# Side-chain choices for an antibody Fv against a Bacillus Knr4/Smi1-like protein

The starting design is an antibody Fv modelled against a Knr4/Smi1-like domain-containing protein from Bacillus, possibly a single domain of it. All structures and outcomes here come from computational prediction rather than measurement.

Target: MTEEEFRAAEKSLRASFPKAYKRLLHKKNPAEIGEWIFFPIREQGRLQKTWDDVIRQNSVCREESMPDDMIVIADNGTGDKLCLKKADGVMEETVYLWDHETAGVELYAAAIGELIENEKE

Starting design: VH: EVQLVESGGGLVQPGGSLRLSCAASGFTFSDSDMNWVRQAPGKGLEWVGEIMNKYYSYTTHYAESVKGRFTISRDDSKNSLYLQMNSLKTEDTAVYYCAREDMGFRNNRLGFVGFDPWGQGTTVTVSS VL: DIVMTQTPLSLSVTPGQPASISCKSSQSLLDYFGRNRLNWVLQKPGQSPQRLIYEASYRFSGVPDRFSGSGSGTDFTLKISRVEAEDVGVYYCMQLYDGYTFGQGTKLEIK

Predicted starting complex, target first:
């Protein structure tokens, strides 16, 4: 995918992604860490393959109980979501878990890098 | 009730222009991706193009056969979808349908499941 | 471009008998999540198209259970266990993997 495609997602979400997120999705789109599958960045050359992108997941498909400052970035097939917190046009590095049964949000990892290390092996 | 109603079809000469409209009701139009699909007489269905919703800044995509001649637009305040057809050819003769992209939920994942609803269609005839 | 090939292009069936329609794609329609991006659509005489099957084998709500879809990758089949008069029309397979492409259609008629 291109930097322009990343910027389109950032524009729609009104926040910039952490560098670790960008690196992850540049390696593979969509990306995987353990059981977590990251929503893709929409690619103009792969519209159907990237249909379920991060814009759609944070707009028309957004859970009504999801806190307004959370950007959903991944799911694990159970209904639970990983999120980044948006503040002042920036998505912070801390990864949160949104629990689909309680709608509760809790710290999951300090950054995507920690998430990668925790899911190795 | 979710509905799509096309209008604006008619007879036009080759090289002419025509503008089709699609009126939507019963759903949040601004959240929906919209499409045009056509069917030539006695032939099968052919996708024409799409216009994305407001979260994608209304980006459009077209089939190669119409690229550069057809323009899809929308007016969310009027719940309306448009197809501007220029430089019409006899092979553009068809019934034109508007259609909404629909979503389904399976195995805790949202996905595109096809078009629903389809409009009733409006006929365009390009003939000398 | 993904090419969708339907066979047969026309069927004439006695009411109550089964029908089978084949759809082949020029490349695999399995997506990243293991879903077959293949739908079946019915166009009854004088009507607009209507949805039938998604992801190769899942019926939409309101579709009778005499309709069943099967297959994976490049080869797909729609079956009607007992054809009824209301089933007449043209059946299209549609790929949703890369763009949108329809098969040529299969016209189902009653003898």
């Amino acid at each position: 995918m291109t930097e322009e495609e990343f910027r389109a997602a950032e524009k729609s979400l009104r926040a910039s992604f952490p560098k670790a997120y960008k690196r992850l999705l540049h390696k593979k789109n969509p990306a995987e860490i353990g059981e977590w599958i990251f929503f893709p960045i929409r690619e103009q050359g792969r519209l159907q393959k990237t249909w379920d992108d991060v814009i759609r997941q944070n707009s028309v498909c957004r859970e009504e109980s999801m806190p307004d400052d959370m950007i959903v970035i991944a799911d694990n097939g159970t209904g639970d979501k990983l999120c980044l917190k948006k503040a002042d046009g920036v998505m912070e590095e801390t990864v949160y878990l949104w629990d689909h049964e309680t709608a509760g949000v809790e710290l999951y990892a300090a950054a995507i890098g920690e998430l990668i290390e925790n899911e190795k092996e | 009730e979710v509905q799509l109603v096309e209008s604006g079809g008619g007879l036009v000469q080759p090289g002419g222009s025509l503008r089709l409209s699609c009126a939507a009701s019963g759903f949040t139009f601004s959240d929906s991706d919209m499409n045009w699909v056509r069917q030539a007489p006695g032939k099968g269905l052919e996708w024409v193009g799409e216009i994305m919703n407001k979260y994608y800044s209304y980006t459009t995509h077209y089939a190669e056969s119409v690229k550069g001649r057809f323009t899809i637009s929308r007016d969310d305040s009027k719940n309306s979808l448009y197809l501007q057809m220029n430089s019409l050819k006899t092979e553009d003769t068809a019934v034109y349908y508007c259609a909404r992209e629909d979503m389904g939920f399976r195995n805790n994942r949202l996905g595109f499941v096809g078009f629903d609803p389809w409009g009733q269609g409006t006929t365009v005839t390009v003939s000398s | 471009d993904i090419v969708m090939t339907q066979t047969p292009l026309s069927l004439s069936v006695t009411p109550g008998q089964p029908a089978s329609i084949s759809c082949k794609s020029s490349q695999s329609l399995l997506d990243y999540f293991g879903r077959n991006r293949l739908n079946w659509v019915l166009q009854k005489p004088g009507q607009s198209p209507q949805r039938l099957i998604y992801e190769a084998s899942y019926r939409f709500s309101g579709v009778p259970d005499r309709f069943s879809g099967s297959g994976s990758g490049t080869d797909f089949t729609l079956k009607i266990s007992r054809v009824e008069a209301e089933d007449v029309g043209v059946y299209y397979c549609m790929q949703l993997y890369d763009g949108y492409t329809f098969g040529q259609g299969t016209k189902l008629e009653i003898k």

Numbering runs sequentially along each chain, without an antibody numbering scheme. Binder residues are marked VH or VL; all others belong to the target.

The Fv sits mostly on target loops and the helix containing Ile55 and Arg56. VH Asp33 forms a salt bridge with Arg56, while CDR-H2 lies against Arg42, Asp53 and that helix. CDR-H3 reaches Trp51, Cys61 and Asp75, and the light chain meets Pro30, Ile37, Gln48 and Lys49. This design is the current lead until a variant outranks it.

## 1. VH Tyr56→Asp

Problem: VH Tyr56, in CDR-H2, rests against target Arg42, Asp53, Ile55 and Arg56, hydrogen-bonding to Asp53 and the Arg56 backbone. Is predicted binding gained or reduced with aspartate here?

Solution: Greatly reduced, and the lead stands. The variant cannot be placed reliably on the target. Aspartate probably fills too little of the ring's space and brings a negative charge near Asp53.

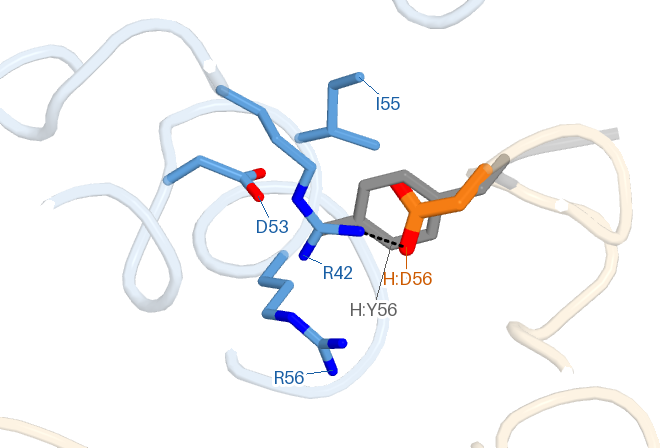
VH Tyr56→Asp, with the old side chain gray, the new one orange, and target Arg42, Asp53, Ile55 and Arg56 blue. Throughout, dashed lines are the polar contacts of just the one model drawn; the description keeps to bonds found in a majority of the models.

## 2. VH Arg109→Asn

Problem: VH Arg109, in CDR-H3, forms a salt bridge with Asp75 on a target strand. What verdict would you give asparagine here?

Solution: Unfavourable; predicted binding goes down, so arginine stays. Asparagine makes no consistent contact with the target, likely because it is shorter and lacks the positive charge that attracts Asp75.

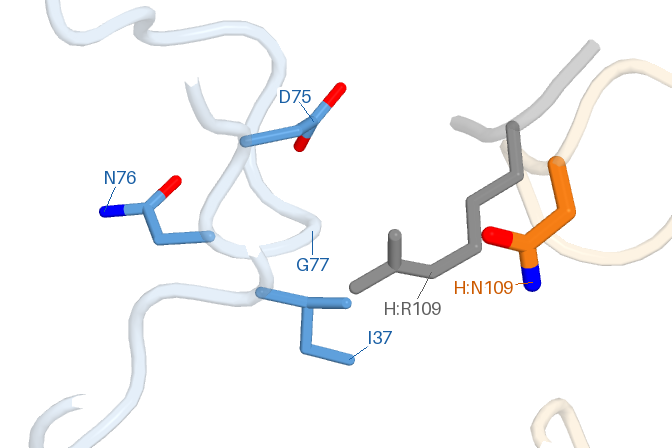
VH Arg109→Asn with target Ile37, Asp75, Asn76 and Gly77.

## 3. VH Tyr56→Met

Problem: Suppose methionine replaced VH Tyr56, which both packs and hydrogen-bonds around target Asp53 and Arg56. What would happen to binding?

Solution: It is predicted to weaken sharply, and the variant is dropped. Methionine still touches Arg42, Asp53 and Ile55, but the hydrogen bonds and Arg56 contact disappear. Target Asp52 gains packing from VL Phe33 and a salt bridge from VL Arg35, apparently too little to compensate.

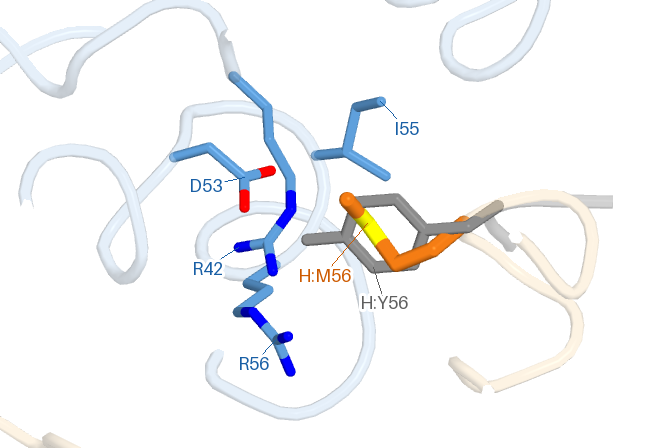
VH Tyr56→Met with target Arg42, Asp53, Ile55 and Arg56.

## 4. VL Tyr32→Glu

Problem: VL Tyr32, in CDR-L1, leans on Pro30 in a target loop. Is predicted binding gained or reduced with glutamate?

Solution: Gained, and this variant becomes the current lead. Glutamate trades the proline contact for a salt bridge with target Arg46, suggesting that a complementary charge serves better here than a ring.

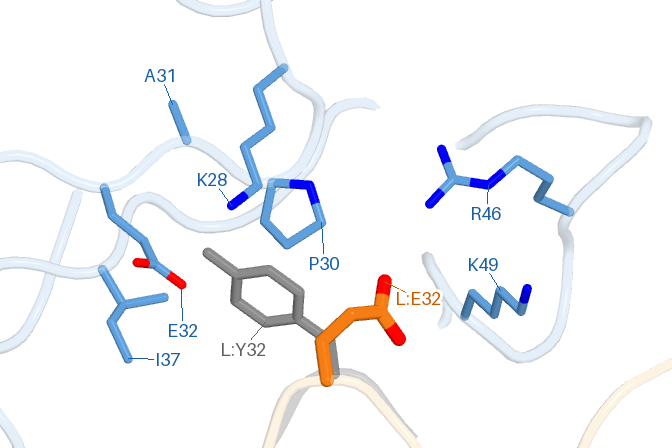
VL Tyr32→Glu with target residues including Pro30, Arg46 and Lys49.

## 5. VH Leu110→Tyr

Problem: VH Leu110, in CDR-H3, sits against target Cys61. What verdict would you give tyrosine for binding the target?

Solution: Favourable; predicted binding goes up, and the substitution joins VL Glu32 in the lead. Tyrosine keeps the Cys61 contact, while the VL Glu32 bridge to Arg46 and a VL Phe33 contact with Pro30 are lost. The broader ring may cover its site better, but the contacts do not explain the gain.

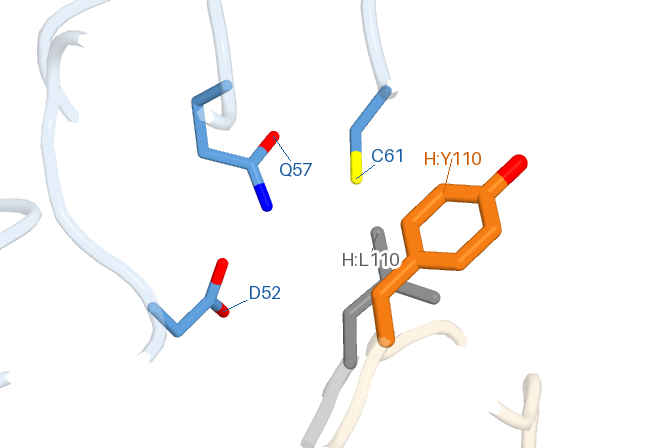
VH Leu110→Tyr with target Asp52, Gln57 and Cys61.

## 6. VH Asp31→Lys

Problem: In the current lead, VH Asp31 of CDR-H1 grazes target Val60. Suppose lysine were introduced. What would happen to binding?

Solution: Little change is predicted, and aspartate stays. Lysine also just brushes Val60. Neither residue has a charged partner on the target, which may be why reversing the charge matters so little.

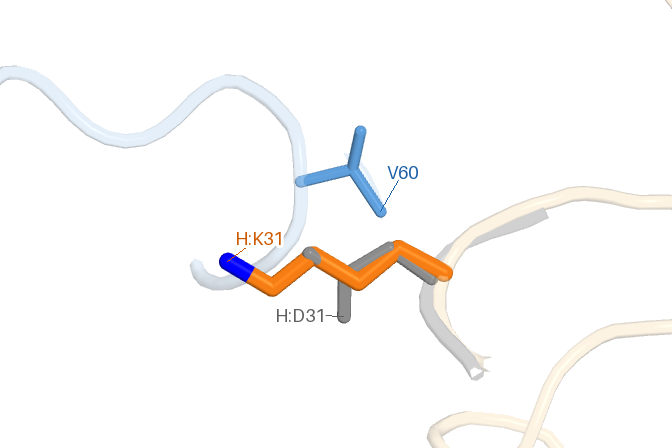
VH Asp31→Lys beside target Val60.

## 7. VH Tyr56→Leu

Problem: VH Tyr56 spans target Arg42, Asp53, Ile55 and Arg56. Is predicted binding gained or reduced with leucine?

Solution: Reduced by a wide margin, so the lead keeps tyrosine. Leucine reaches only Ile55, and Arg42 also loses its salt bridge with VH Glu50 and its packing with VH Met52. Beyond making its own hydrogen bonds, tyrosine may help hold Arg42 against these neighbours.

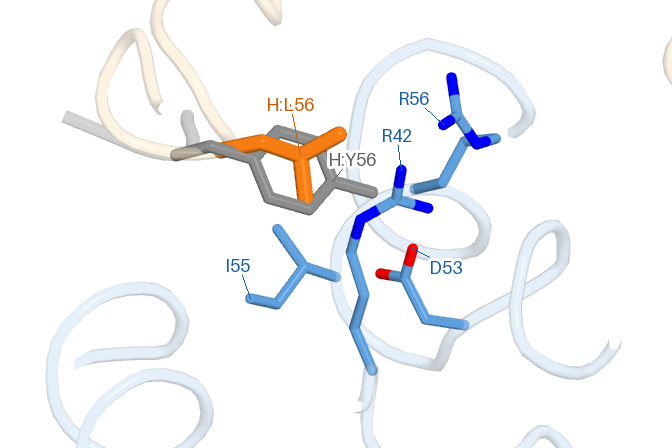
VH Tyr56→Leu with target Arg42, Asp53, Ile55 and Arg56.

## 8. VH Tyr55→Val

Problem: VH Tyr55, in CDR-H2, lies over target Ser59 and Val60, and its backbone hydrogen-bonds to Ser12. What verdict would you give valine?

Solution: Unfavourable; modelled binding goes down, and the lead is unchanged. The backbone bond and Ser59 contact survive, but valine touches Ile55 in place of Val60. The small, branched side chain probably covers this loop less fully than the ring.

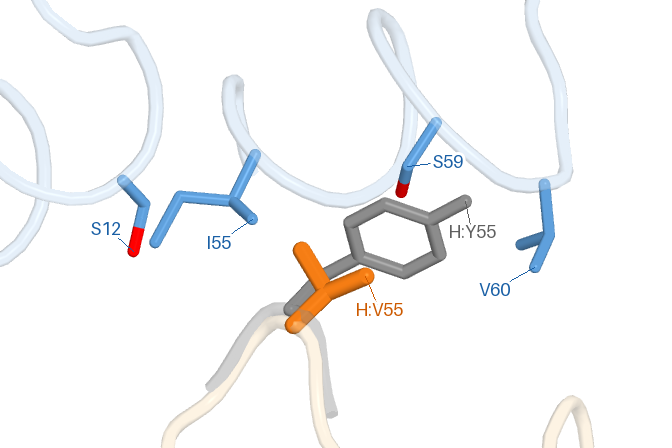
VH Tyr55→Val with target Ser12, Ile55, Ser59 and Val60.

## 9. VL Asp98→Thr

Problem: VL Asp98, in CDR-L3, makes glancing contact with target Gln48. Suppose threonine took its place. What would happen to binding?

Solution: It is expected to weaken, so aspartate is retained. Threonine skims Gly45 and Gln48. Elsewhere, VL Glu32 regains its bridge to Arg46, while VH Asn108 loses a hydrogen bond to the Gly77 backbone. The cost may be indirect, though these opposing changes leave the cause unclear.

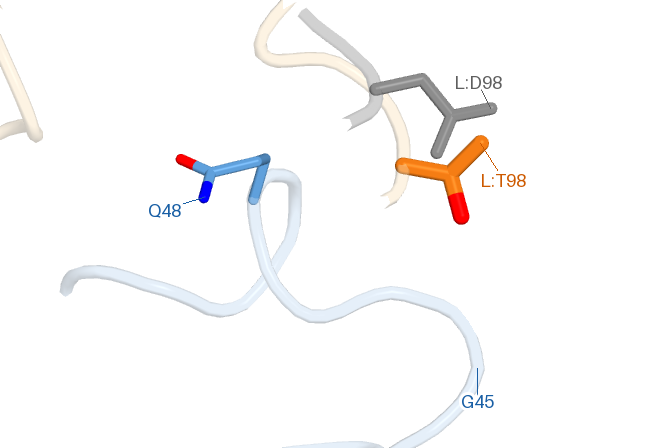
VL Asp98→Thr beside target Gly45 and Gln48.

## 10. VH Tyr56→Ile

Problem: VH Tyr56 touches target Arg42 and Ile55 while hydrogen-bonding to Asp53 and the Arg56 backbone. Is predicted binding gained or reduced with isoleucine?

Solution: Heavily reduced, and the variant is set aside. Isoleucine contacts Arg42 and Arg56 but loses Asp53 and Ile55, and the VH Glu50 bridge to Arg42 breaks. Hydrophobic bulk seems a poor replacement for a ring bearing a hydroxyl.

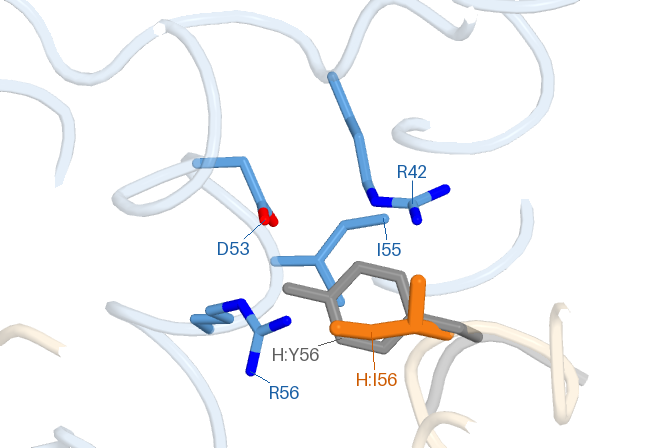
VH Tyr56→Ile with target Arg42, Asp53, Ile55 and Arg56.

## 11. VH Arg109→Glu

Problem: VH Arg109 pairs with target Asp75 in the current lead. What verdict would you give glutamate?

Solution: Strongly unfavourable; predicted binding falls steeply, and arginine stays. No dependable arrangement of the complex emerges. Asparagine merely removes the attraction to Asp75, whereas glutamate probably adds repulsion, consistent with its larger penalty.

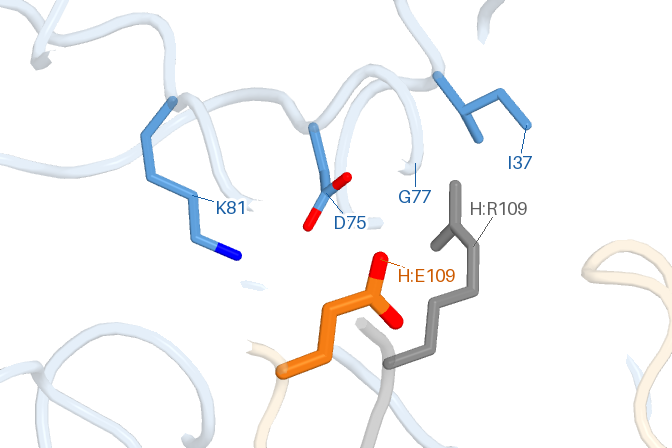
VH Arg109→Glu with target Ile37, Asp75, Gly77 and Lys81.

## 12. VH Tyr56→Asp

Problem: With VL Tyr32→Glu/VH Leu110→Tyr in place, VH Tyr56 still hydrogen-bonds to target Asp53 and the Arg56 backbone. Suppose aspartate replaced it in this background. What would happen to binding?

Solution: It is again predicted to weaken greatly, and the lead holds. The variant's position on the target is uncertain. Gains elsewhere apparently cannot offset losing the ring and placing an acid near Asp53.

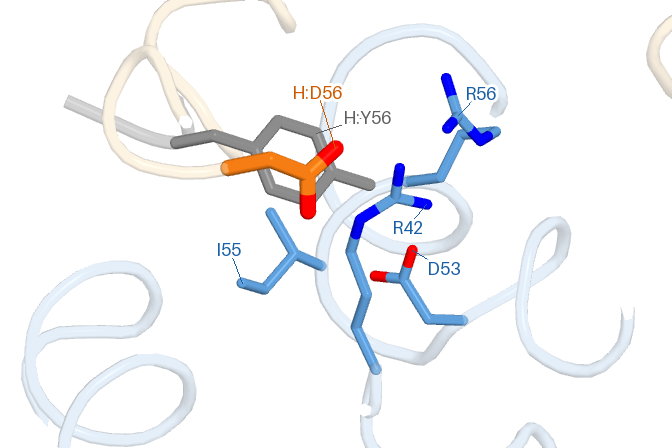
VH Tyr56→Asp, laid onto the earlier design's pose, with target Arg42, Asp53, Ile55 and Arg56.

## 13. VH Asp31→Asn

Problem: VH Asp31 lightly brushes target Val60. Is predicted binding gained or reduced with asparagine?

Solution: Neither; it is essentially unchanged, and the substitution is not carried forward. Asparagine settles against Val60 with no evident benefit. Acidic, basic and neutral side chains fare alike, suggesting that this position contributes little.

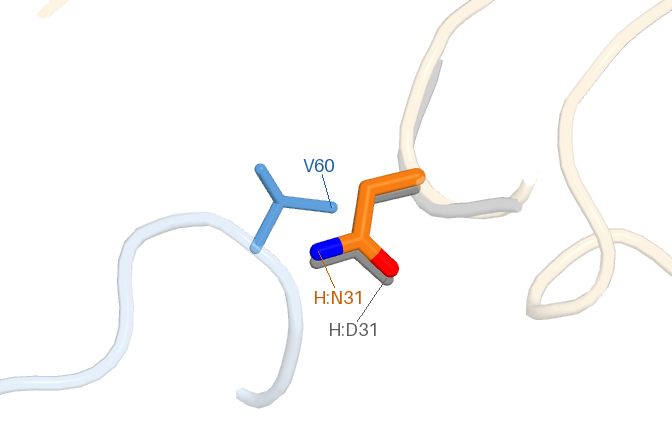
VH Asp31→Asn beside target Val60.

## 14. VH Phe112→Asn

Problem: VH Phe112, in CDR-H3, rests against target Trp51. What verdict would you give asparagine?

Solution: Favourable; computed binding goes up, making this the current lead. Asparagine keeps the Trp51 contact and adds a hydrogen bond to Gln48, while VH Glu101 and VH Tyr110 now also pack against Trp51. The smaller amide probably helps both by supplying a polar partner and by letting its neighbours close around the tryptophan.

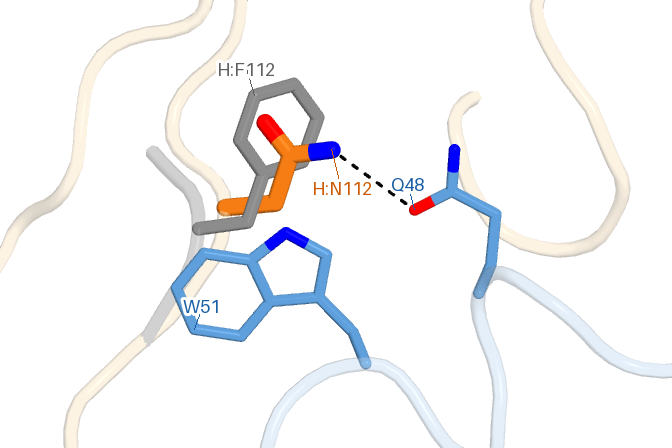
VH Phe112→Asn with target Gln48 and Trp51.

## 15. VL Gly99→Thr

Problem: VL Gly99, in CDR-L3, only just reaches target Gln48. Suppose threonine were introduced. What would happen to binding?

Solution: Hardly any change is predicted, and glycine remains. Threonine's contact with Gln48 is equally marginal, so the added side chain seems to be tolerated without finding a useful partner.

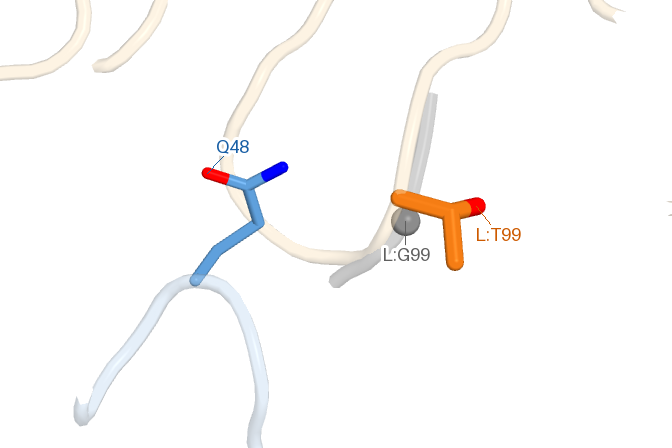
VL Gly99→Thr beside target Gln48.

## What the target wants from a binder

The best design is variant 14, carrying VL Tyr32→Glu/VH Leu110→Tyr/VH Phe112→Asn. Its predicted binding is far better than that of the start, and its interface is modelled with confidence.

Its sequence: VH: EVQLVESGGGLVQPGGSLRLSCAASGFTFSDSDMNWVRQAPGKGLEWVGEIMNKYYSYTTHYAESVKGRFTISRDDSKNSLYLQMNSLKTEDTAVYYCAREDMGFRNNRYGNVGFDPWGQGTTVTVSS VL: DIVMTQTPLSLSVTPGQPASISCKSSQSLLDEFGRNRLNWVLQKPGQSPQRLIYEASYRFSGVPDRFSGSGSGTDFTLKISRVEAEDVGVYYCMQLYDGYTFGQGTKLEIK

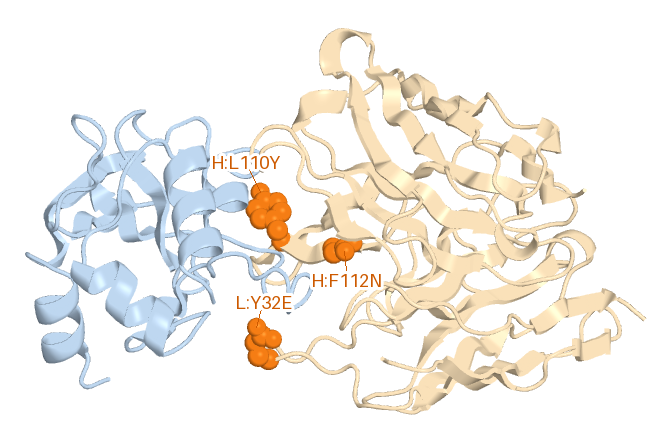
The whole final complex, with the target pale blue, the binder pale orange, and side chains that differ from the start as orange spheres.

The predictions most clearly favour tyrosine at VH 56, packing against target Arg42 and Ile55 and hydrogen-bonding to Asp53 and the Arg56 backbone, and arginine at VH 109, paired with Asp75. They also favour aromatic cover from VH Tyr55 over Ser59 and Val60, and from VH Tyr110 over Trp51 and Cys61, with a small amide at VH 112 to meet Gln48.

On the light chain, they prefer acids at VL 32 and VL 98. The reasons are less certain, since the final model lacks the Arg46 salt bridge and shows no firm contact for VL Asp98. VH 31 and VL 99 tolerate the substitutions tried.

The predictions argue against aliphatic or acidic residues at VH 56, a short neutral or especially an acidic residue at VH 109, valine at VH 55 and threonine at VL 98.